# A minibinder for a Streptomyces cupin domain

The target is a cupin domain from an unclassified Streptomyces.

Target sequence: MPVSQLGRRQGTPRPAYRGADTDATLSDQLELEHAGHPGTVDPGHALVRYTIPSDGRDVLPTIRAQFHRIRTGAETTPRLETGSSVYQVFEGSGEVTVGDFSWSVTRGDLFVVPSWTRLSIRSQASPSDSDSGALDLFQFSDAPILSKLNLFRAHTEESHA

Starting binder: RNPIREFNLSFVEILHRENPSISDDLYRRMVNLIERLADSGIFDFVNDPSYDPDSEDFFNRMLEVLSEVLTALYEMILENQ

Backbone model:
Amino acid sequence: MPVSQLGRRQGTPRPAYRGADTDATLSDQLELEHAGHPGTVDPGHALVRYTIPSDGRDVLPTIRAQFHRIRTGAETTPRLETGSSVYQVFEGSGEVTVGDFSWSVTRGDLFVVPSWTRLSIRSQASPSDSDSGALDLFQFSDAPILSKLNLFRAHTEESHA
Amino acid sequence: RNPIREFNLSFVEILHRENPSISDDLYRRMVNLIERLADSGIFDFVNDPSYDPDSEDFFNRMLEVLSEVLTALYEMILENQ
Repeated sequence: MPVSQLGRRQGTPRPAYRGADTDATLSDQLELEHAGHPGTVDPGHALVRYTIPSDGRDVLPTIRAQFHRIRTGAETTPRLETGSSVYQVFEGSGEVTVGDFSWSVTRGDLFVVPSWTRLSIRSQASPSDSDSGALDLFQFSDAPILSKLNLFRAHTEESHA
Repeated sequence: RNPIREFNLSFVEILHRENPSISDDLYRRMVNLIERLADSGIFDFVNDPSYDPDSEDFFNRMLEVLSEVLTALYEMILENQ
């Protein structure tokens, strides 16, 4: 399944987040989904991985950075990865389920997903006072190190409608 | 309380569990590094109310700190193999 990748190459080795480019890529991905070309396995879920444009590698050798947009009412299929992730809620609100625990999240919240722990994320079902309603999250993971050490695995459960 | 600390501790715990070349001594040294960094306050920005969580500065700071700590830990692993 193709995942849209937004990388940046510049004169310094440090990656930099650019919100307008990320927003445009996520919007394009969701538009393609409406035309039958989904960017992820989950309806209403767009994903950007930050990569080096020339070869598609992660922008840093030790950390993977990804940005998630989950449209109002959408929910991701439970997924497990070896390694850990820090998620930051950038915008919107919803509910996260990590292992057996579920809780509400909103802009500014940070949470950690431990290794090989079920994660699913659900965007708020109805619009709030904002028309967007989408839940946006950054994800930072140690996947590149684990891949170099041959320890990376991922599993996405079967979708439930 | 601090997601950067938790993230880095989880990383070294997985390595220690899954990689036989990570001795108990190396593991303790990596944990001690993470705890010293946490105590120094370099992770405290994640709880700083003056940071705007949707700012490019916050995102770039997260990437910088996470990358620097993980790189230091990975170099410790390589030096002990």

All structures and binding effects here are computed estimates, which only experiments could confirm.

## The start of helix 4 and the loop before it

Binder Asp52 forms a salt bridge with target Arg107, while binder Asn60 touches target Ala16 and hydrogen-bonds to the backbone of target Tyr17. What does p.Asp52Tyr + p.Asn60Met do to affinity?

Predicted affinity falls sharply, so the starting design remains our baseline, the best design so far. No reliable bound structure emerges. Losing either polar interaction could be responsible.

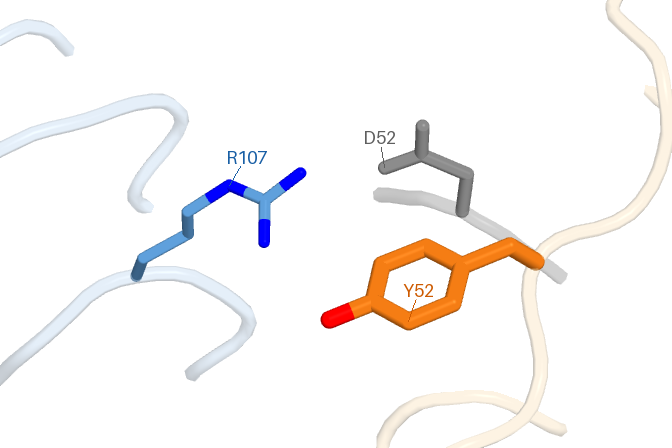
p.Asp52Tyr overlaid on the earlier pose near target Arg107, with the old side chain gray, the new one orange and target residues blue. Here and below, any dashes link polar atoms that lie close in one sampled model; the discussion ignores those that don't recur across predictions.

Binder Glu56 rests against target Tyr17 and hydrogen-bonds to the backbone of target Gly19. How would you describe the impact of p.Glu56Asp?

Strongly positive, the prediction says, and this becomes the baseline. The shorter Asp56 has no lasting target contact, and the bridge to target Arg107 from binder Asp52 disappears. However, binder Ser10, Phe11 and Phe58 gain contacts with target Ser115, Leu146 and Leu110, respectively. Perhaps releasing one attachment lets the binder settle better elsewhere.

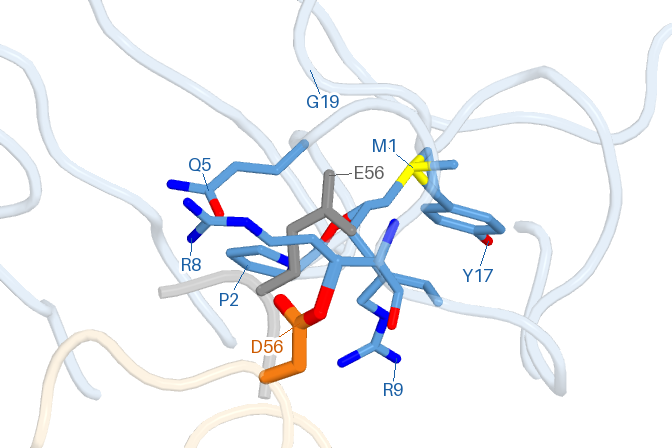
p.Glu56Asp, with target residues including Tyr17 and Gly19.

Binder Asn60 now has no steady partner on the target. Does p.Asn60Asp hurt or help?

It hurts predicted binding badly. Asp60 reaches target Arg14, but binder Phe58 and Ile77 lose target Leu110 and Leu149, respectively. On this baseline, the lost hydrophobic packing may outweigh the new contact.

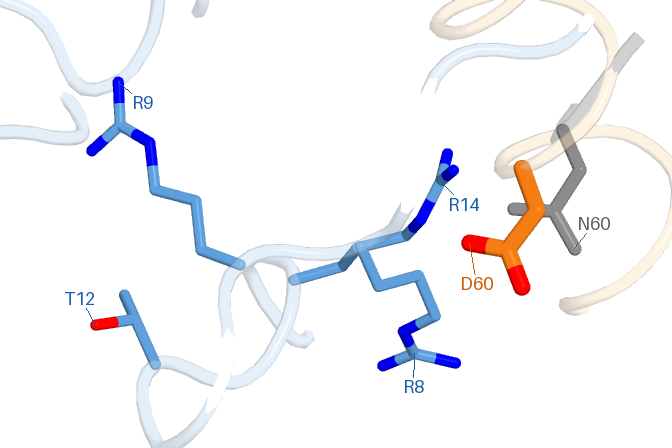
p.Asn60Asp, with target Arg8, Arg9, Thr12 and Arg14.

## Aromatic side chains on helices 1 and 4

Binder Phe11 lies against target Asp142, Ile145 and Leu146. What effect does p.Phe11Arg have on affinity?

Computed affinity drops steeply, and the binder cannot be placed with confidence. Arginine might seem a good partner for the aspartate, but the two hydrophobic neighbors probably favor a nonpolar ring.

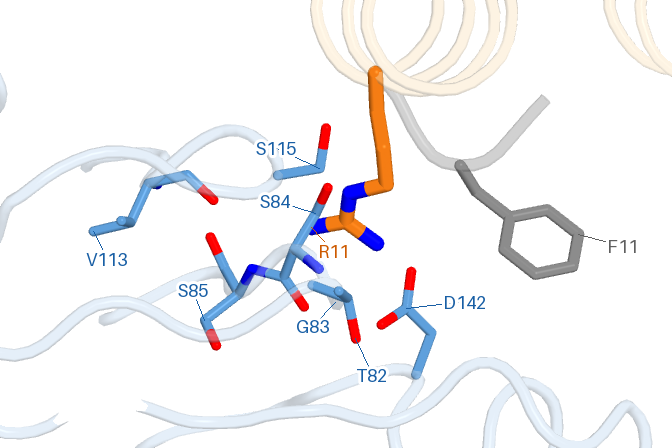
p.Phe11Arg overlaid on the earlier pose, with target residues including Ser84, Ser115 and Asp142.

On helix 4, binder Phe58 touches target Leu110. How would you rate p.Phe58Gln?

Very negative for binding, by prediction. There is no dependable structure to inspect, but a polar amide is plausibly a poor substitute for a ring against leucine.

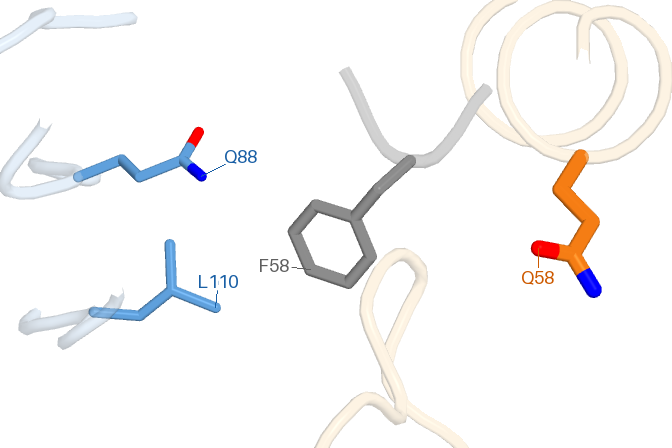
p.Phe58Gln overlaid on the earlier pose, with target Gln88 and Leu110.

## Helix 1 and the region around the loop

Binder Pro3, in helix 1, touches target Leu110, and binder Asp54, in the loop, forms a salt bridge with target Arg107. Would you say p.Pro3Val + p.Asp54Leu hurts or helps?

It helps modelled binding, and both changes join the baseline. Val3 meets target Val86, Leu110, Phe111 and Val112, while Leu54 lies against target Phe90, Arg107 and Gly108. Binder Asp56 also gains a salt bridge with target Arg18. Covering more hydrophobic strand surface likely repays the lost charge pair, though neither change can be credited alone.

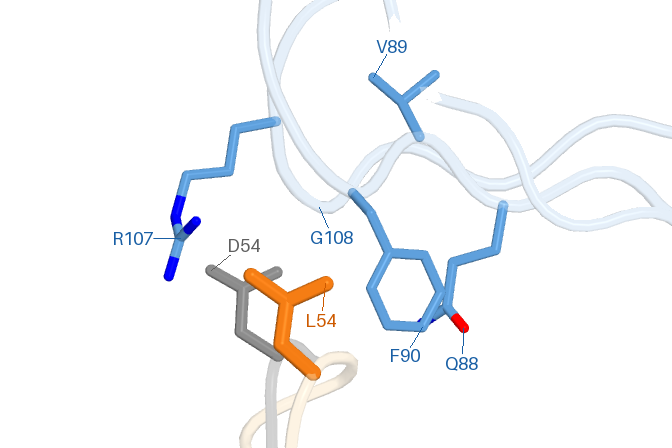
p.Asp54Leu, with target residues including Phe90, Arg107 and Gly108.

Binder Ile14 touches target Ser115, and binder Asn60 still lacks a stable contact. What happens to affinity with p.Ile14Thr + p.Asn60Asp?

No discernible effect is predicted, so the baseline stays. Thr14 hydrogen-bonds to target Ser115 while binder Ser10 loses a hydrogen bond to it, possibly an even trade. Asp60 finds no steady partner.

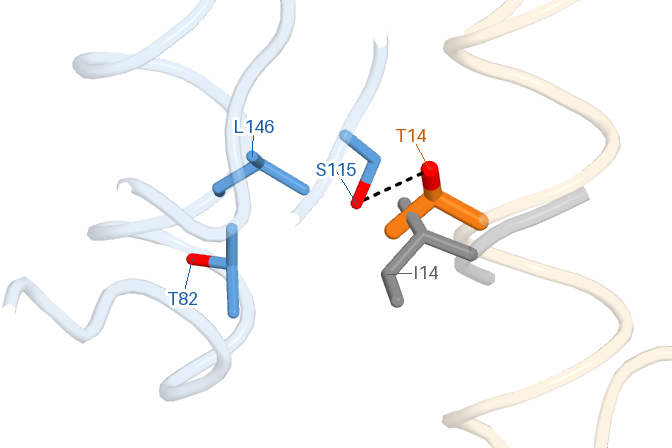
p.Ile14Thr, with target Thr82, Ser115 and Leu146.

## Along helix 4

Binder Leu66 sits against target Ile63 and Phe140. How would you judge the impact of p.Leu66Glu?

Strongly negative, according to the prediction. Glu66 keeps both neighbors, but placing a carboxylate between nonpolar groups probably strips away its water without compensation. Binder helix 1 also loses contacts with target Phe111, Val112 and Pro114.

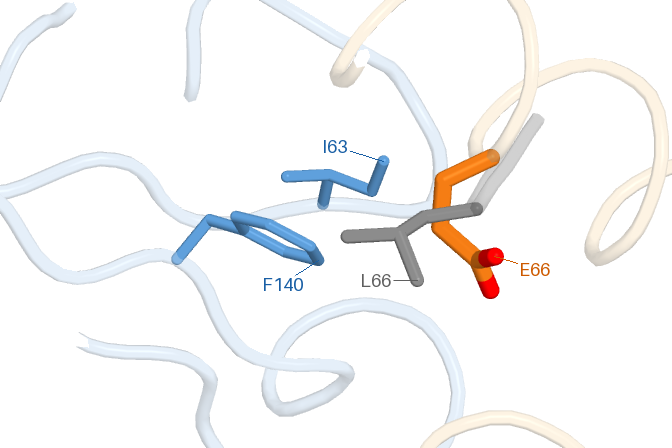
p.Leu66Glu, with target Ile63 and Phe140.

Neither binder Glu35, in helix 2, nor binder Asn60 holds on to the target. Does p.Glu35Arg + p.Asn60Asp help or hurt?

It is predicted to hurt greatly. Asp60 forms a salt bridge with target Arg14, Arg35 makes no lasting contact, and the binder shifts on the target. The contacts at these positions do not explain the loss.

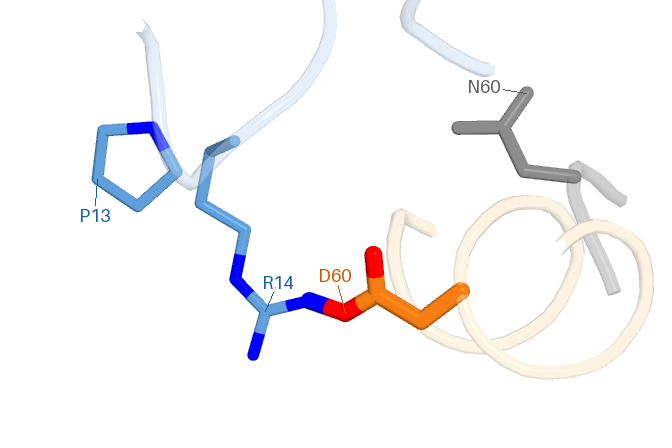
p.Asn60Asp near target Pro13 and Arg14, with the old binder overlaid on the new pose.

Binder Ser67 hydrogen-bonds to target Thr62. With binder Asn60 still unengaged, how does p.Asn60Asp + p.Ser67Ile affect affinity?

Computed affinity stays about level. Asp60 pairs with target Arg14, and Ile67 meets target Leu60. These gains may be offset by losing the serine's hydrogen bond and the contact between binder Phe11 and target Leu146.

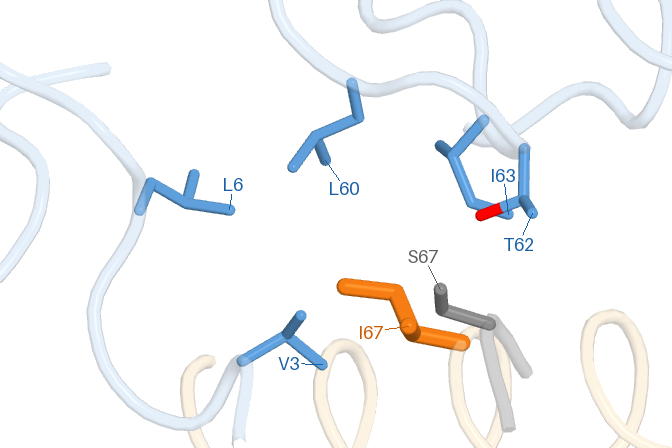
p.Ser67Ile, with target residues including Leu60, Thr62 and Ile63.

Binder Ile22, in a loop, has no regular target contact, whereas binder Leu66 touches target Ile63 and Phe140. What impact would you expect from p.Ile22Val + p.Leu66Met?

Negligible, as modelled. Val22 stays unengaged, and Met66 keeps both partners while adding target Val86. Binder Asp56 loses its bridge to target Arg18. Methionine seems to preserve the nonpolar character this site favors.

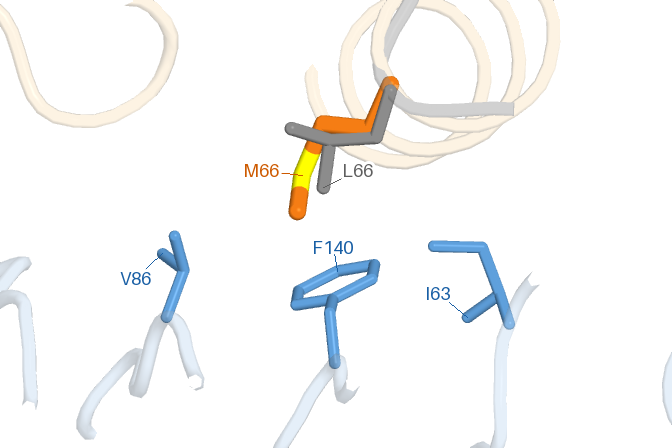
p.Leu66Met, with target Ile63, Val86 and Phe140.

Now take binder Leu66 and Ser67 together, the first against target Ile63 and Phe140, the second bonded to target Thr62. Does p.Leu66Met + p.Ser67Ile hurt or help?

Neither, the prediction suggests. Met66 touches target Val86 and Phe140, and Ile67 touches target Leu60 and Ile63, but binder Leu63 loses target Leu60. The packing appears merely redistributed.

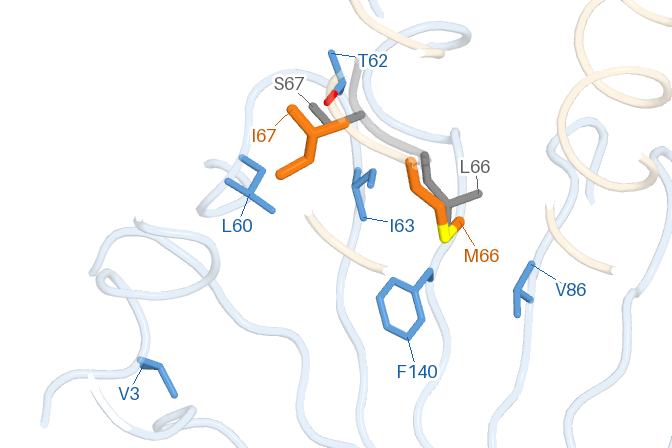
p.Leu66Met + p.Ser67Ile, with target residues including Leu60, Ile63, Val86 and Phe140.

Binder Glu6 leans on target Val112, and binder Leu66 on target Ile63 and Phe140. What does p.Glu6Ala + p.Leu66Ile do to affinity?

Predicted affinity decreases. Ala6 still touches target Val112, but Ile66 loses target Phe140. Binder Val3 and Leu70 also lose target Val86 and Ile63, respectively. Isoleucine branches closer to the backbone and may fit less well, though the alanine could contribute too.

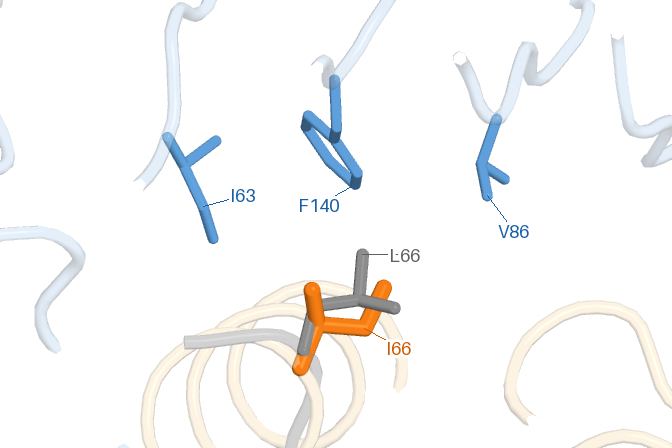
p.Leu66Ile, with target Ile63, Val86 and Phe140.

## The rim of the interface

Binder Asn19, in the loop after helix 1, only grazes target Leu151. How would you describe the impact of p.Asn19Leu?

Negligible for predicted binding. Leu19 reaches target Leu149 and Leu151, which also gain contacts from binder Leu15 and Glu18, respectively. Why the added packing brings no benefit is unclear.

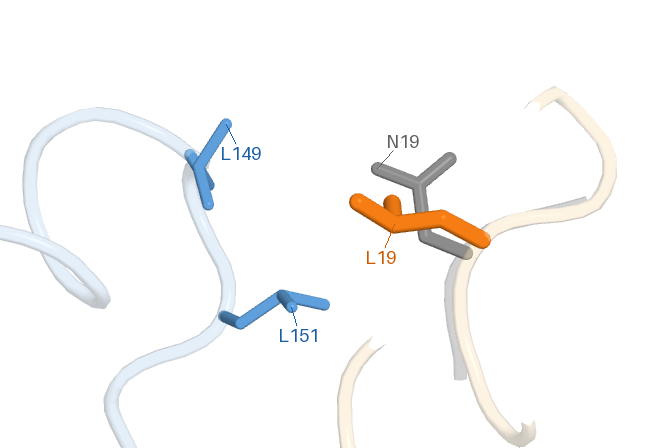
p.Asn19Leu, with target Leu149 and Leu151.

Return to binder Asn60, which has no steady partner in a baseline that now carries Val3 and Leu54. Does p.Asn60Asp alone hurt or help here?

Neither, by prediction, although Asp60 forms a salt bridge with target Arg14. The packing losses seen on the earlier baseline do not recur, suggesting that this change depends on its surroundings. The result also implicates p.Glu35Arg, alone or in combination, in the large loss when the two were paired.

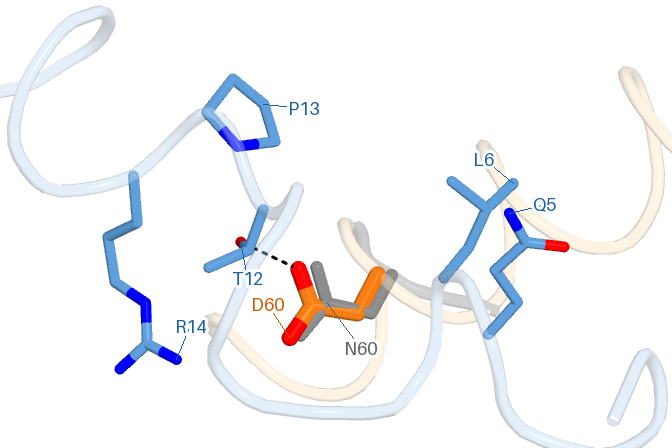
p.Asn60Asp, with target residues including Thr12, Pro13 and Arg14.

Binder Ile14 still rests on target Ser115. What effect does p.Ile14Thr have by itself?

Computed affinity shows no discernible difference. Once again, Thr14 gains a hydrogen bond to target Ser115 as binder Ser10 loses one. Binder Arg17 also bonds to that target serine, but rearranging these polar partners apparently yields little.

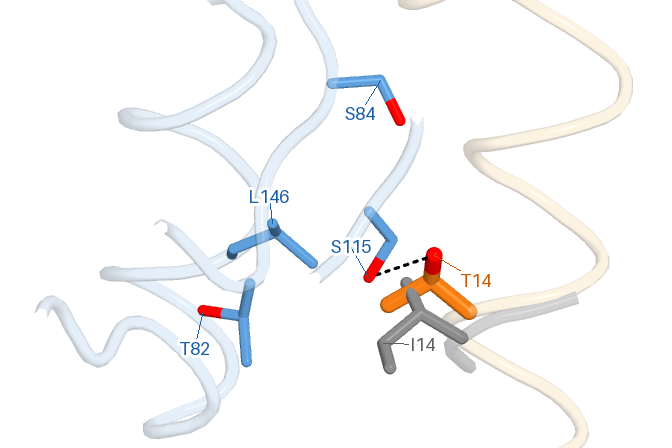
p.Ile14Thr, with target Thr82, Ser84, Ser115 and Leu146.

## The whole interface

The best design carries p.Pro3Val + p.Asp54Leu + p.Glu56Asp. It is predicted to bind far better than the starting design, with a confidently modelled interface.

Final binder: RNVIREFNLSFVEILHRENPSISDDLYRRMVNLIERLADSGIFDFVNDPSYDPLSDDFFNRMLEVLSEVLTALYEMILENQ

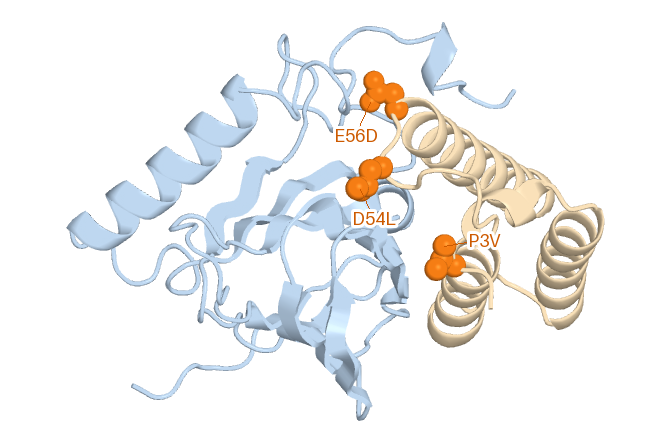
The final complex, with the target pale blue, the binder pale orange and side chains that differ from the start as orange spheres.

What does this target want? The predictions favor a broad hydrophobic face. Binder Val3, Leu54, Phe58, Phe59 and Met62 cover the target's strands around Phe90, Leu110 and Phe140, and binder Phe7 sits by target Ile63 and Val86. Binder Phe11, Leu70, Tyr74 and Ile77 meet the target helix bearing Ile145 and Leu149. Several of these positions were never varied, so their roles rest on the structure alone.

The predictions favor keeping the rings at binder positions 11 and 58, nonpolar side chains at 3 and 54 together, and aspartate over glutamate at 56. Binder position 66 suits leucine and appears to tolerate methionine, while isoleucine is doubtful. Hydrogen bonds come from binder Ser10, Ser67 and the backbone of Pro53.

They argue against charged or polar replacements at binder positions 11, 58 and 66, and suggest caution over reversing the charge at 35. Extra contacts at binder positions 14, 19 and 60 bring no predicted gain, so judge each new contact by what happens across the rest of the interface.